Engineer: An arginine on a loop of protease inhibitor SIL-V1/SIL-V4, from Streptomyces netropsis, meets both chains of our antibody Fv. Numbering runs sequentially along each chain, with no antibody scheme.

The target: SLFAPSALVLTVGEGESAADSGVQRAVTLTCTPKASGTHPAARAACDQLRAVDGDFKALVTTKSDRVCTKEYRPIVITAEGVWDGHRVSYEHKFANPCMASDGKGVVFEF

The starting Fv: VH: EVQLVQSGAEVKKPGASVKVSCKASGYNFTFSFIHWVRQAPGQGLEWIGYILLLIDFPTYRRKFQGRVTMTADTSTSTVYMELSSLRSEDTAVYYCARADLINFELDYWGQGTLVTVSS VL: DVQVTQSPSSLSASVGDRVTITCRSSQSLEYSKNKNGLSWYLHKPGKAPQLLIYEASNRASGVPDRFSGSGSGTDFTLTISSLQPEDFATYYCQQSQKTPWTFGQGTKVEIK

Predicted structure:
Amino acid sequence: SLFAPSALVLTVGEGESAADSGVQRAVTLTCTPKASGTHPAARAACDQLRAVDGDFKALVTTKSDRVCTKEYRPIVITAEGVWDGHRVSYEHKFANPCMASDGKGVVFEF
Amino acid sequence: EVQLVQSGAEVKKPGASVKVSCKASGYNFTFSFIHWVRQAPGQGLEWIGYILLLIDFPTYRRKFQGRVTMTADTSTSTVYMELSSLRSEDTAVYYCARADLINFELDYWGQGTLVTVSS
Amino acid sequence: DVQVTQSPSSLSASVGDRVTITCRSSQSLEYSKNKNGLSWYLHKPGKAPQLLIYEASNRASGVPDRFSGSGSGTDFTLTISSLQPEDFATYYCQQSQKTPWTFGQGTKVEIK
Repeated sequence: SLFAPSALVLTVGEGESAADSGVQRAVTLTCTPKASGTHPAARAACDQLRAVDGDFKALVTTKSDRVCTKEYRPIVITAEGVWDGHRVSYEHKFANPCMASDGKGVVFEF
Repeated sequence: EVQLVQSGAEVKKPGASVKVSCKASGYNFTFSFIHWVRQAPGQGLEWIGYILLLIDFPTYRRKFQGRVTMTADTSTSTVYMELSSLRSEDTAVYYCARADLINFELDYWGQGTLVTVSS
Repeated sequence: DVQVTQSPSSLSASVGDRVTITCRSSQSLEYSKNKNGLSWYLHKPGKAPQLLIYEASNRASGVPDRFSGSGSGTDFTLTISSLQPEDFATYYCQQSQKTPWTFGQGTKVEIK
């Protein structure tokens, strides 16, 4: 498509939700026309997103073989913007940083 | 405070081109879209297109494809819309309007630029 | 492209009347759970359009509470509970779920 941009703002923070979280880190990620932005691994992040056609639910896993404490220190990740011309608004909460480190993928590693 | 200030009114002959500017201030220019919308006399609002400033990428409604060009100068926070091969039907007030990547509503609008195409 | 169609195209009403305008989309405007990319604008001759409602139901800053929006998916409604003299204008819905972002054809609200 002539006008199918992919450009996102990605955040990671502590809190219960995007609205209630303190954003700790934020990057821009553009995948159209090429991978760029402030994301430290933009190419790899874009490749991961393209593999799932921008489906953040498929990208982010809540299941892990890692042994984590059950401490409740929630981490929220968000993505806002456009993917292939469609509006994206995604957020996901992990129970604690250990679970987040395993589940968020290279897209949210920043 | 967010402001969008457009260039002044234009009178053109059929077949000519017009270039309207929209200078933005009061917010992070590159983290946004600038949309162009027009209203011909007696008609509704007609979306022309936008430019996504984060990637300097314009998107146009098919009707205007080939006749419209949107560009940006990030050093002056200014967007330009050029419409070529003008016809009398292009007589309208042209607005620029801002949306950011998070909220997507057109919350701030320029004052409008009247373009009159007459023989 | 996503098309949005308003009904009615025009109406006549008196001060104090309840006015309802509908907007129907050719595709769902739900871009995230319980979030719909549908906005309403007011436009008066000689002035720039003014945002009234965003995300289907949220009033923009400074908009009187007589304006309310509702709906989800493909069907949306703007309601003016008690029409005031300053409300005679043309109203537009606009979708922002998918590029290109498109406006409805407008609903002109005139004094009876």

How does the site look?

Analyst: That arginine, target R87, sits between VL and the third CDR of VH, while VH's second CDR covers target P5, T28 and T30. All structures and outcomes here are computed predictions, with nothing measured at the bench.

Engineer: VH L54 rests against target T28. What does L54I do?

Analyst: It ranks about the same, so the starting design remains the current lead. Isoleucine touches target V9 as well as T28, and neighbouring VH I55 shifts from target T30 to A7 and T28. Gains and losses across the interface seem to cancel.

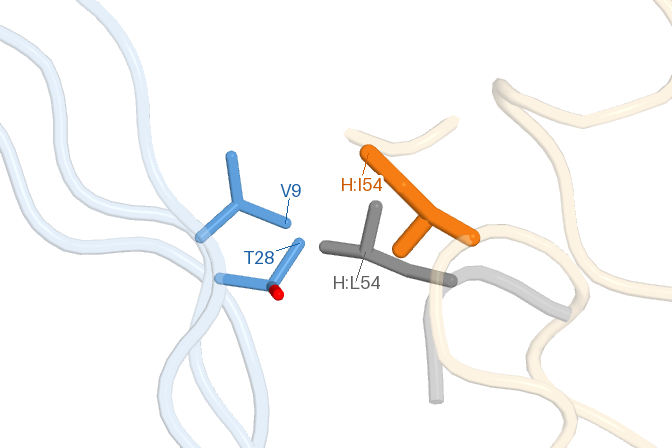
VH L54I near target V9 and T28, with the old binder overlaid on the new pose, the old side chain gray, the new one orange and target residues blue. In every panel, a dashed line is a polar contact in that particular model; the description keeps to bonds found in a majority of the models.

Engineer: In CDR-L1, VL S32 hydrogen-bonds to the backbone of target S89, and VL K35 also bonds to that serine. What about S32A/K35T?

Analyst: That variant ranks far worse and yields no reliable pose. Alanine lacks the hydroxyl and threonine lacks lysine's reach, so lost hydrogen bonds are a plausible cause, though I cannot separate the two replacements.

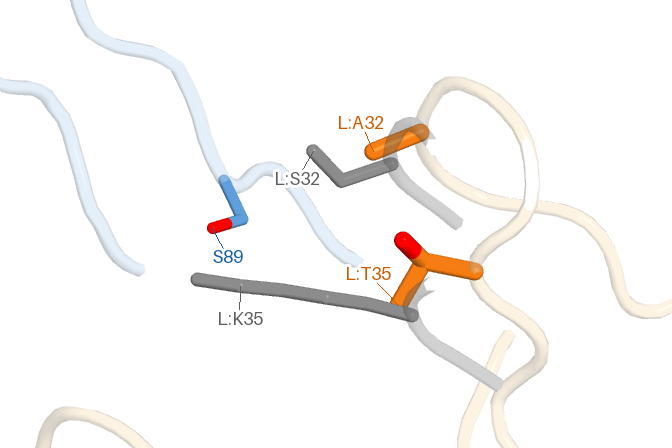
VL S32A/K35T beside target S89.

Engineer: VL Y31 lies against target R87 and S89. How does Y31D fare?

Analyst: Far worse, and its placement on the target is uncertain. An acid near arginine sounds attractive, but this position probably needs the broad packing surface of a ring, which aspartate cannot supply.

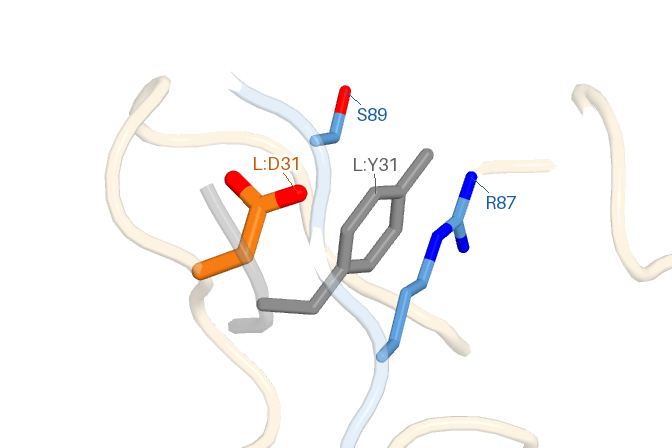
VL Y31D with target R87 and S89.

Engineer: And VL Y31F, beside those same two residues?

Analyst: It ranks slightly better and becomes the current lead. Phenylalanine keeps both contacts, and VH Y50 now meets target P5. Taken with the aspartate result, this suggests that the ring matters and the hydroxyl is dispensable.

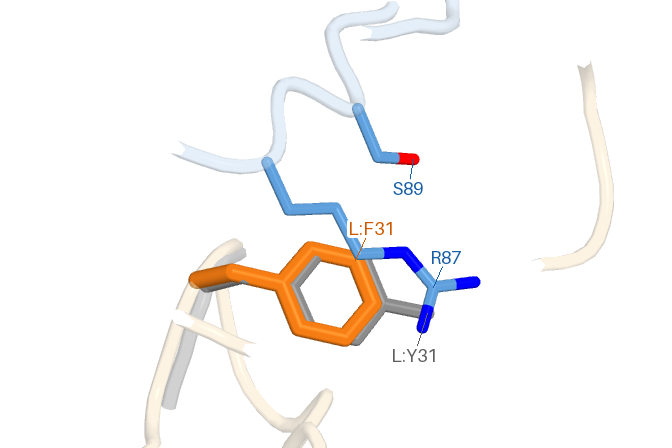
VL Y31F with target R87 and S89.

Engineer: VH T59, in CDR-H2, only grazes target S1 and P5. What happens with T59S?

Analyst: The variant ranks worse. Serine brushes only S1. Although VH P58 gains a backbone hydrogen bond there, VH F31, Y50 and L54 lose contact with target T28, P5 and T30, respectively. Threonine's methyl group may help position the surrounding residues.

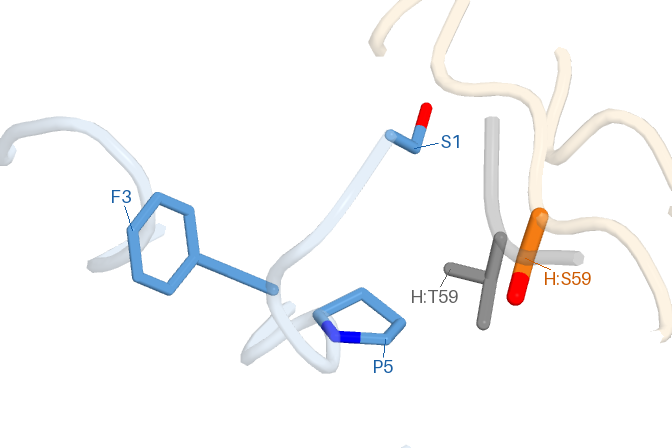
VH T59S near target S1, F3 and P5.

Engineer: In the same loop, VH I55 leans on target T30. What about I55V?

Analyst: It ranks slightly worse, so isoleucine stays. Valine still reaches T30, and VH I102 picks up target V9, but VH Y50 and F57 come off target P5, with F57 also leaving target F3. The smaller side chain perhaps lets the loop settle differently.

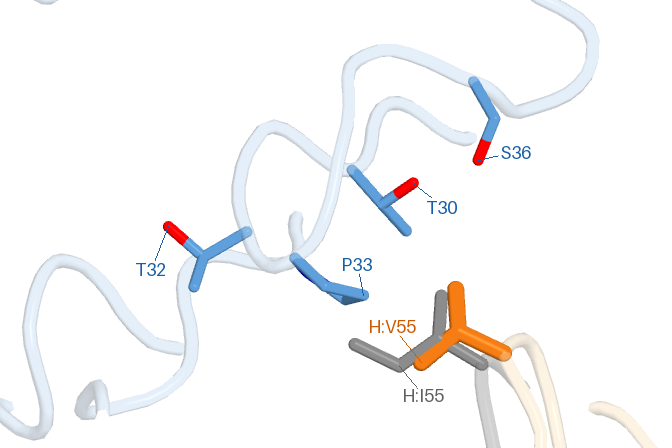
VH I55V with target T30, T32, P33 and S36.

Engineer: VL T99, in CDR-L3, bonds to the backbone of target G85 through both its backbone and its side chain. How does T99E compare?

Analyst: The ranking hardly moves, and the replacement is left behind. Glutamate keeps the backbone bond and rests on G85. VH E105 gains a salt bridge to target R87 while CDR-H2 loses some packing, possibly an even trade.

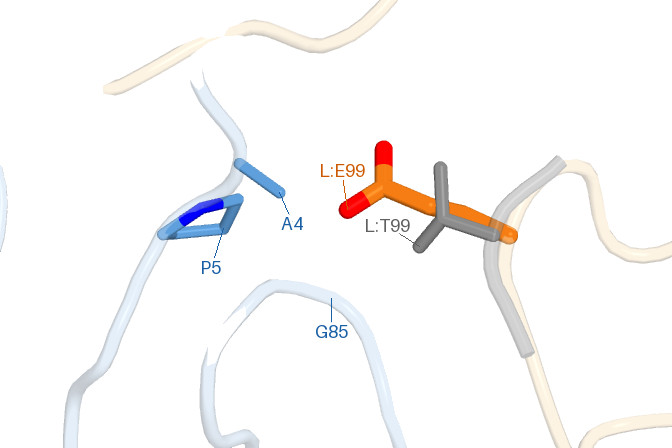
VL T99E near target A4, P5 and G85.

Engineer: In the current lead, VH L54 touches target T28 and T30. What does L54Y give?

Analyst: A worse ranking, with no dependable pose to inspect. Since leucine and isoleucine perform alike here, I suspect tyrosine is too bulky for the space over this strand.

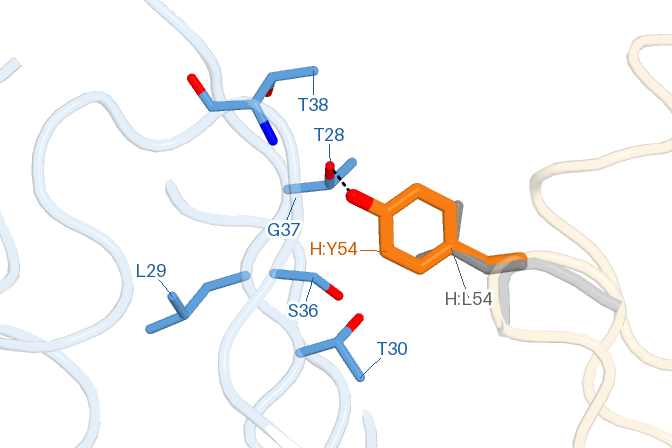
VH L54Y among target T28, L29, T30, S36, G37 and T38.

Engineer: VL S96, in CDR-L3, starts out hydrogen-bonded to target R87 but only skims it in the current lead. What about S96E?

Analyst: It comes out roughly level, so serine stays. Glutamate also just skims R87, forming no salt bridge, while VH gains some contacts and loses others. Its carboxylate may be poorly placed to pair with the arginine.

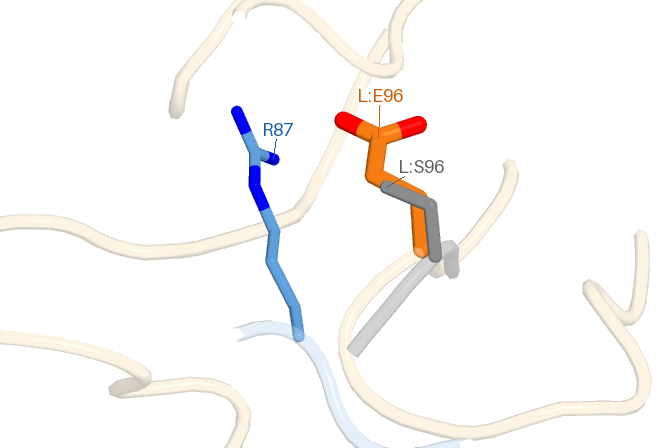
VL S96E beside target R87.

Engineer: VH L52 lightly touches target P5 and A7, and VH I55 sits on target T30. How does L52H/I55H do?

Analyst: This pair ranks far worse, and no trustworthy pose emerges. Polar imidazole rings probably suit this patch of proline and methyl groups less than aliphatic side chains do. Either replacement, or both, could be responsible.

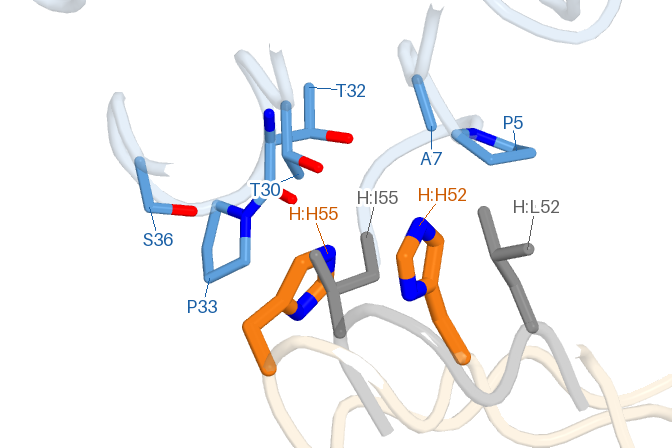
VH L52H/I55H near target P5, A7, T30, T32, P33 and S36.

Engineer: VH F57 contacts target F3, P5 and P33, while VL Q97 pairs backbone to backbone with target R87. What about VH F57Y/VL Q97V?

Analyst: It ranks better, and both replacements enter the current lead. Tyrosine keeps the ring contacts and adds a hydrogen bond to the backbone of target F3, while valine preserves the backbone pairing. VH L52 settles onto target P5, and VH L54 leaves target T30. The added bond is a plausible reason, but valine's preference for an extended backbone might also contribute.

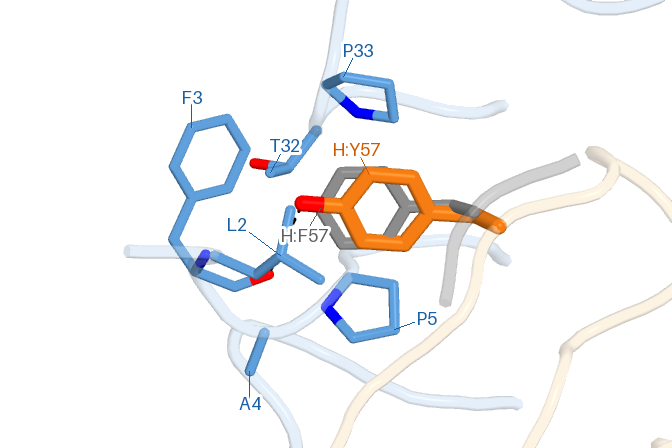
VH F57Y with target L2, F3, A4, P5, T32 and P33.

Engineer: VL S32 bonds to the backbone of target S89, and VL K98 lies against target H86. What comes of S32R/K98V?

Analyst: The ranking is essentially unchanged, and neither is kept. Arginine hydrogen-bonds to S89 and forms a salt bridge with target E91, and valine still touches H86. Elsewhere, VH L101 gains a backbone bond to target G81, and VH Y57 loses target P33. The new bridge may only just repay the cost of ordering and desolvating a long charged side chain.

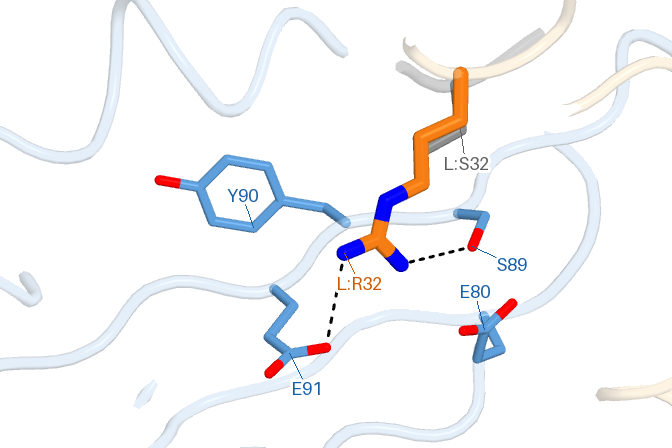
VL S32R near target E80, S89, Y90 and E91.

Engineer: VH F104, in CDR-H3, covers target G81, V82 and R87, and VL S96 still has only a glancing contact with R87. How about VH F104L/VL S96D?

Analyst: That variant ranks far better and takes over as the current lead. Leucine touches only R87, which now forms salt bridges with VL D96 and VH E105. VH F33 meets target V82 and VL K35 bonds to target S89, though VH I102 loses its backbone bond to R87. Aspartate may place its charge where the longer glutamate does not, or the smaller leucine may make room for the acids. No variant isolates either effect.

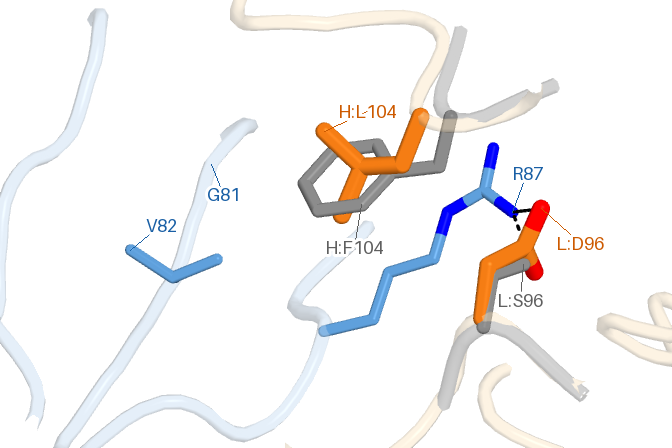
VH F104L/VL S96D with target G81, V82 and R87.

Engineer: VL T99 now nestles against target G85, with both hydrogen bonds intact. What does T99D do?

Analyst: It ranks about even, so threonine remains. Aspartate loses the side-chain bond but retains the packing and the backbone bond. As with glutamate, the main chain appears to supply what matters.

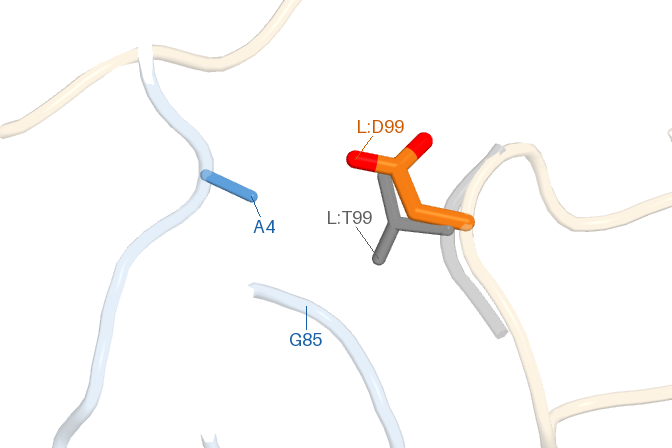
VL T99D near target A4 and G85.

Engineer: VH D100, in CDR-H3, has no consistent contact with the target. And D100A?

Analyst: There is no appreciable difference, and the current lead stands. Alanine makes no lasting contact either, which suggests this side chain contributes little to the interface.

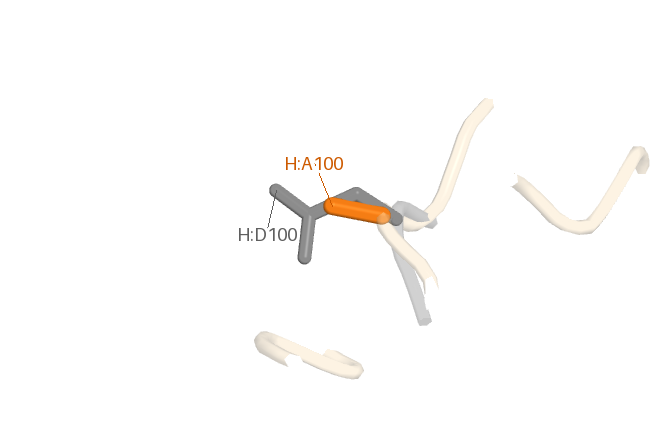
VH D100A, with no target residue close enough to draw.

Engineer: Which design ranks best overall?

Analyst: The one carrying VH F57Y/F104L and VL Y31F/S96D/Q97V. It ranks far better than the start, and its interface is predicted with confidence.

Its sequence: VH: EVQLVQSGAEVKKPGASVKVSCKASGYNFTFSFIHWVRQAPGQGLEWIGYILLLIDYPTYRRKFQGRVTMTADTSTSTVYMELSSLRSEDTAVYYCARADLINLELDYWGQGTLVTVSS VL: DVQVTQSPSSLSASVGDRVTITCRSSQSLEFSKNKNGLSWYLHKPGKAPQLLIYEASNRASGVPDRFSGSGSGTDFTLTISSLQPEDFATYYCQQDVKTPWTFGQGTKVEIK

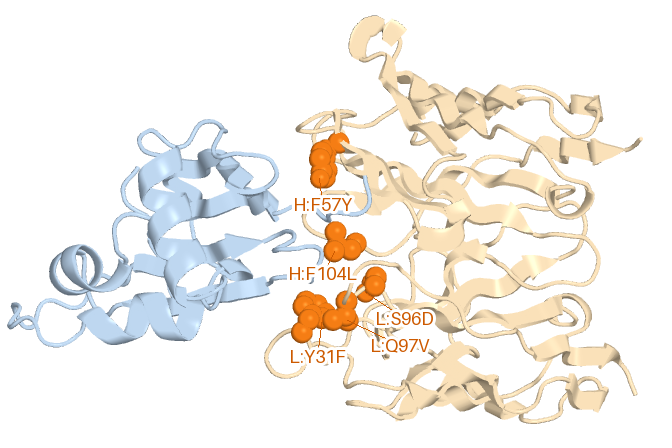
The final complex, with the target pale blue, the binder pale orange and side chains that differ from the start as orange spheres.

Engineer: So what does this target want from a binder?

Analyst: The predictions favor surrounding target R87 with both charge and nonpolar surface: acids at VL 55, VL 96 and VH 105, an aromatic ring at VL 31, and leucine at VH 104. The evidence for that leucine and for aspartate at VL 96 applies to them as a pair. VL 97 and 99 hold the same target loop through their backbones and tolerate different side chains, while VL 32 and 35 offer hydrogen bonds to target S89.

In CDR-H2, the predictions favor aliphatic residues the size of leucine at VH 52, 54 and 55, over target P5, T28 and T30. The best design adds tyrosine at VH 57, reaching the backbone of target F3, and keeps threonine at VH 59.

They argue against trading the VL 31 ring for an acid, shortening VL 32 and 35 together, trimming VH 55 or 59, and placing tyrosine at VH 54 or paired histidines at VH 52 and 55. A new salt bridge does not by itself guarantee stronger predicted binding.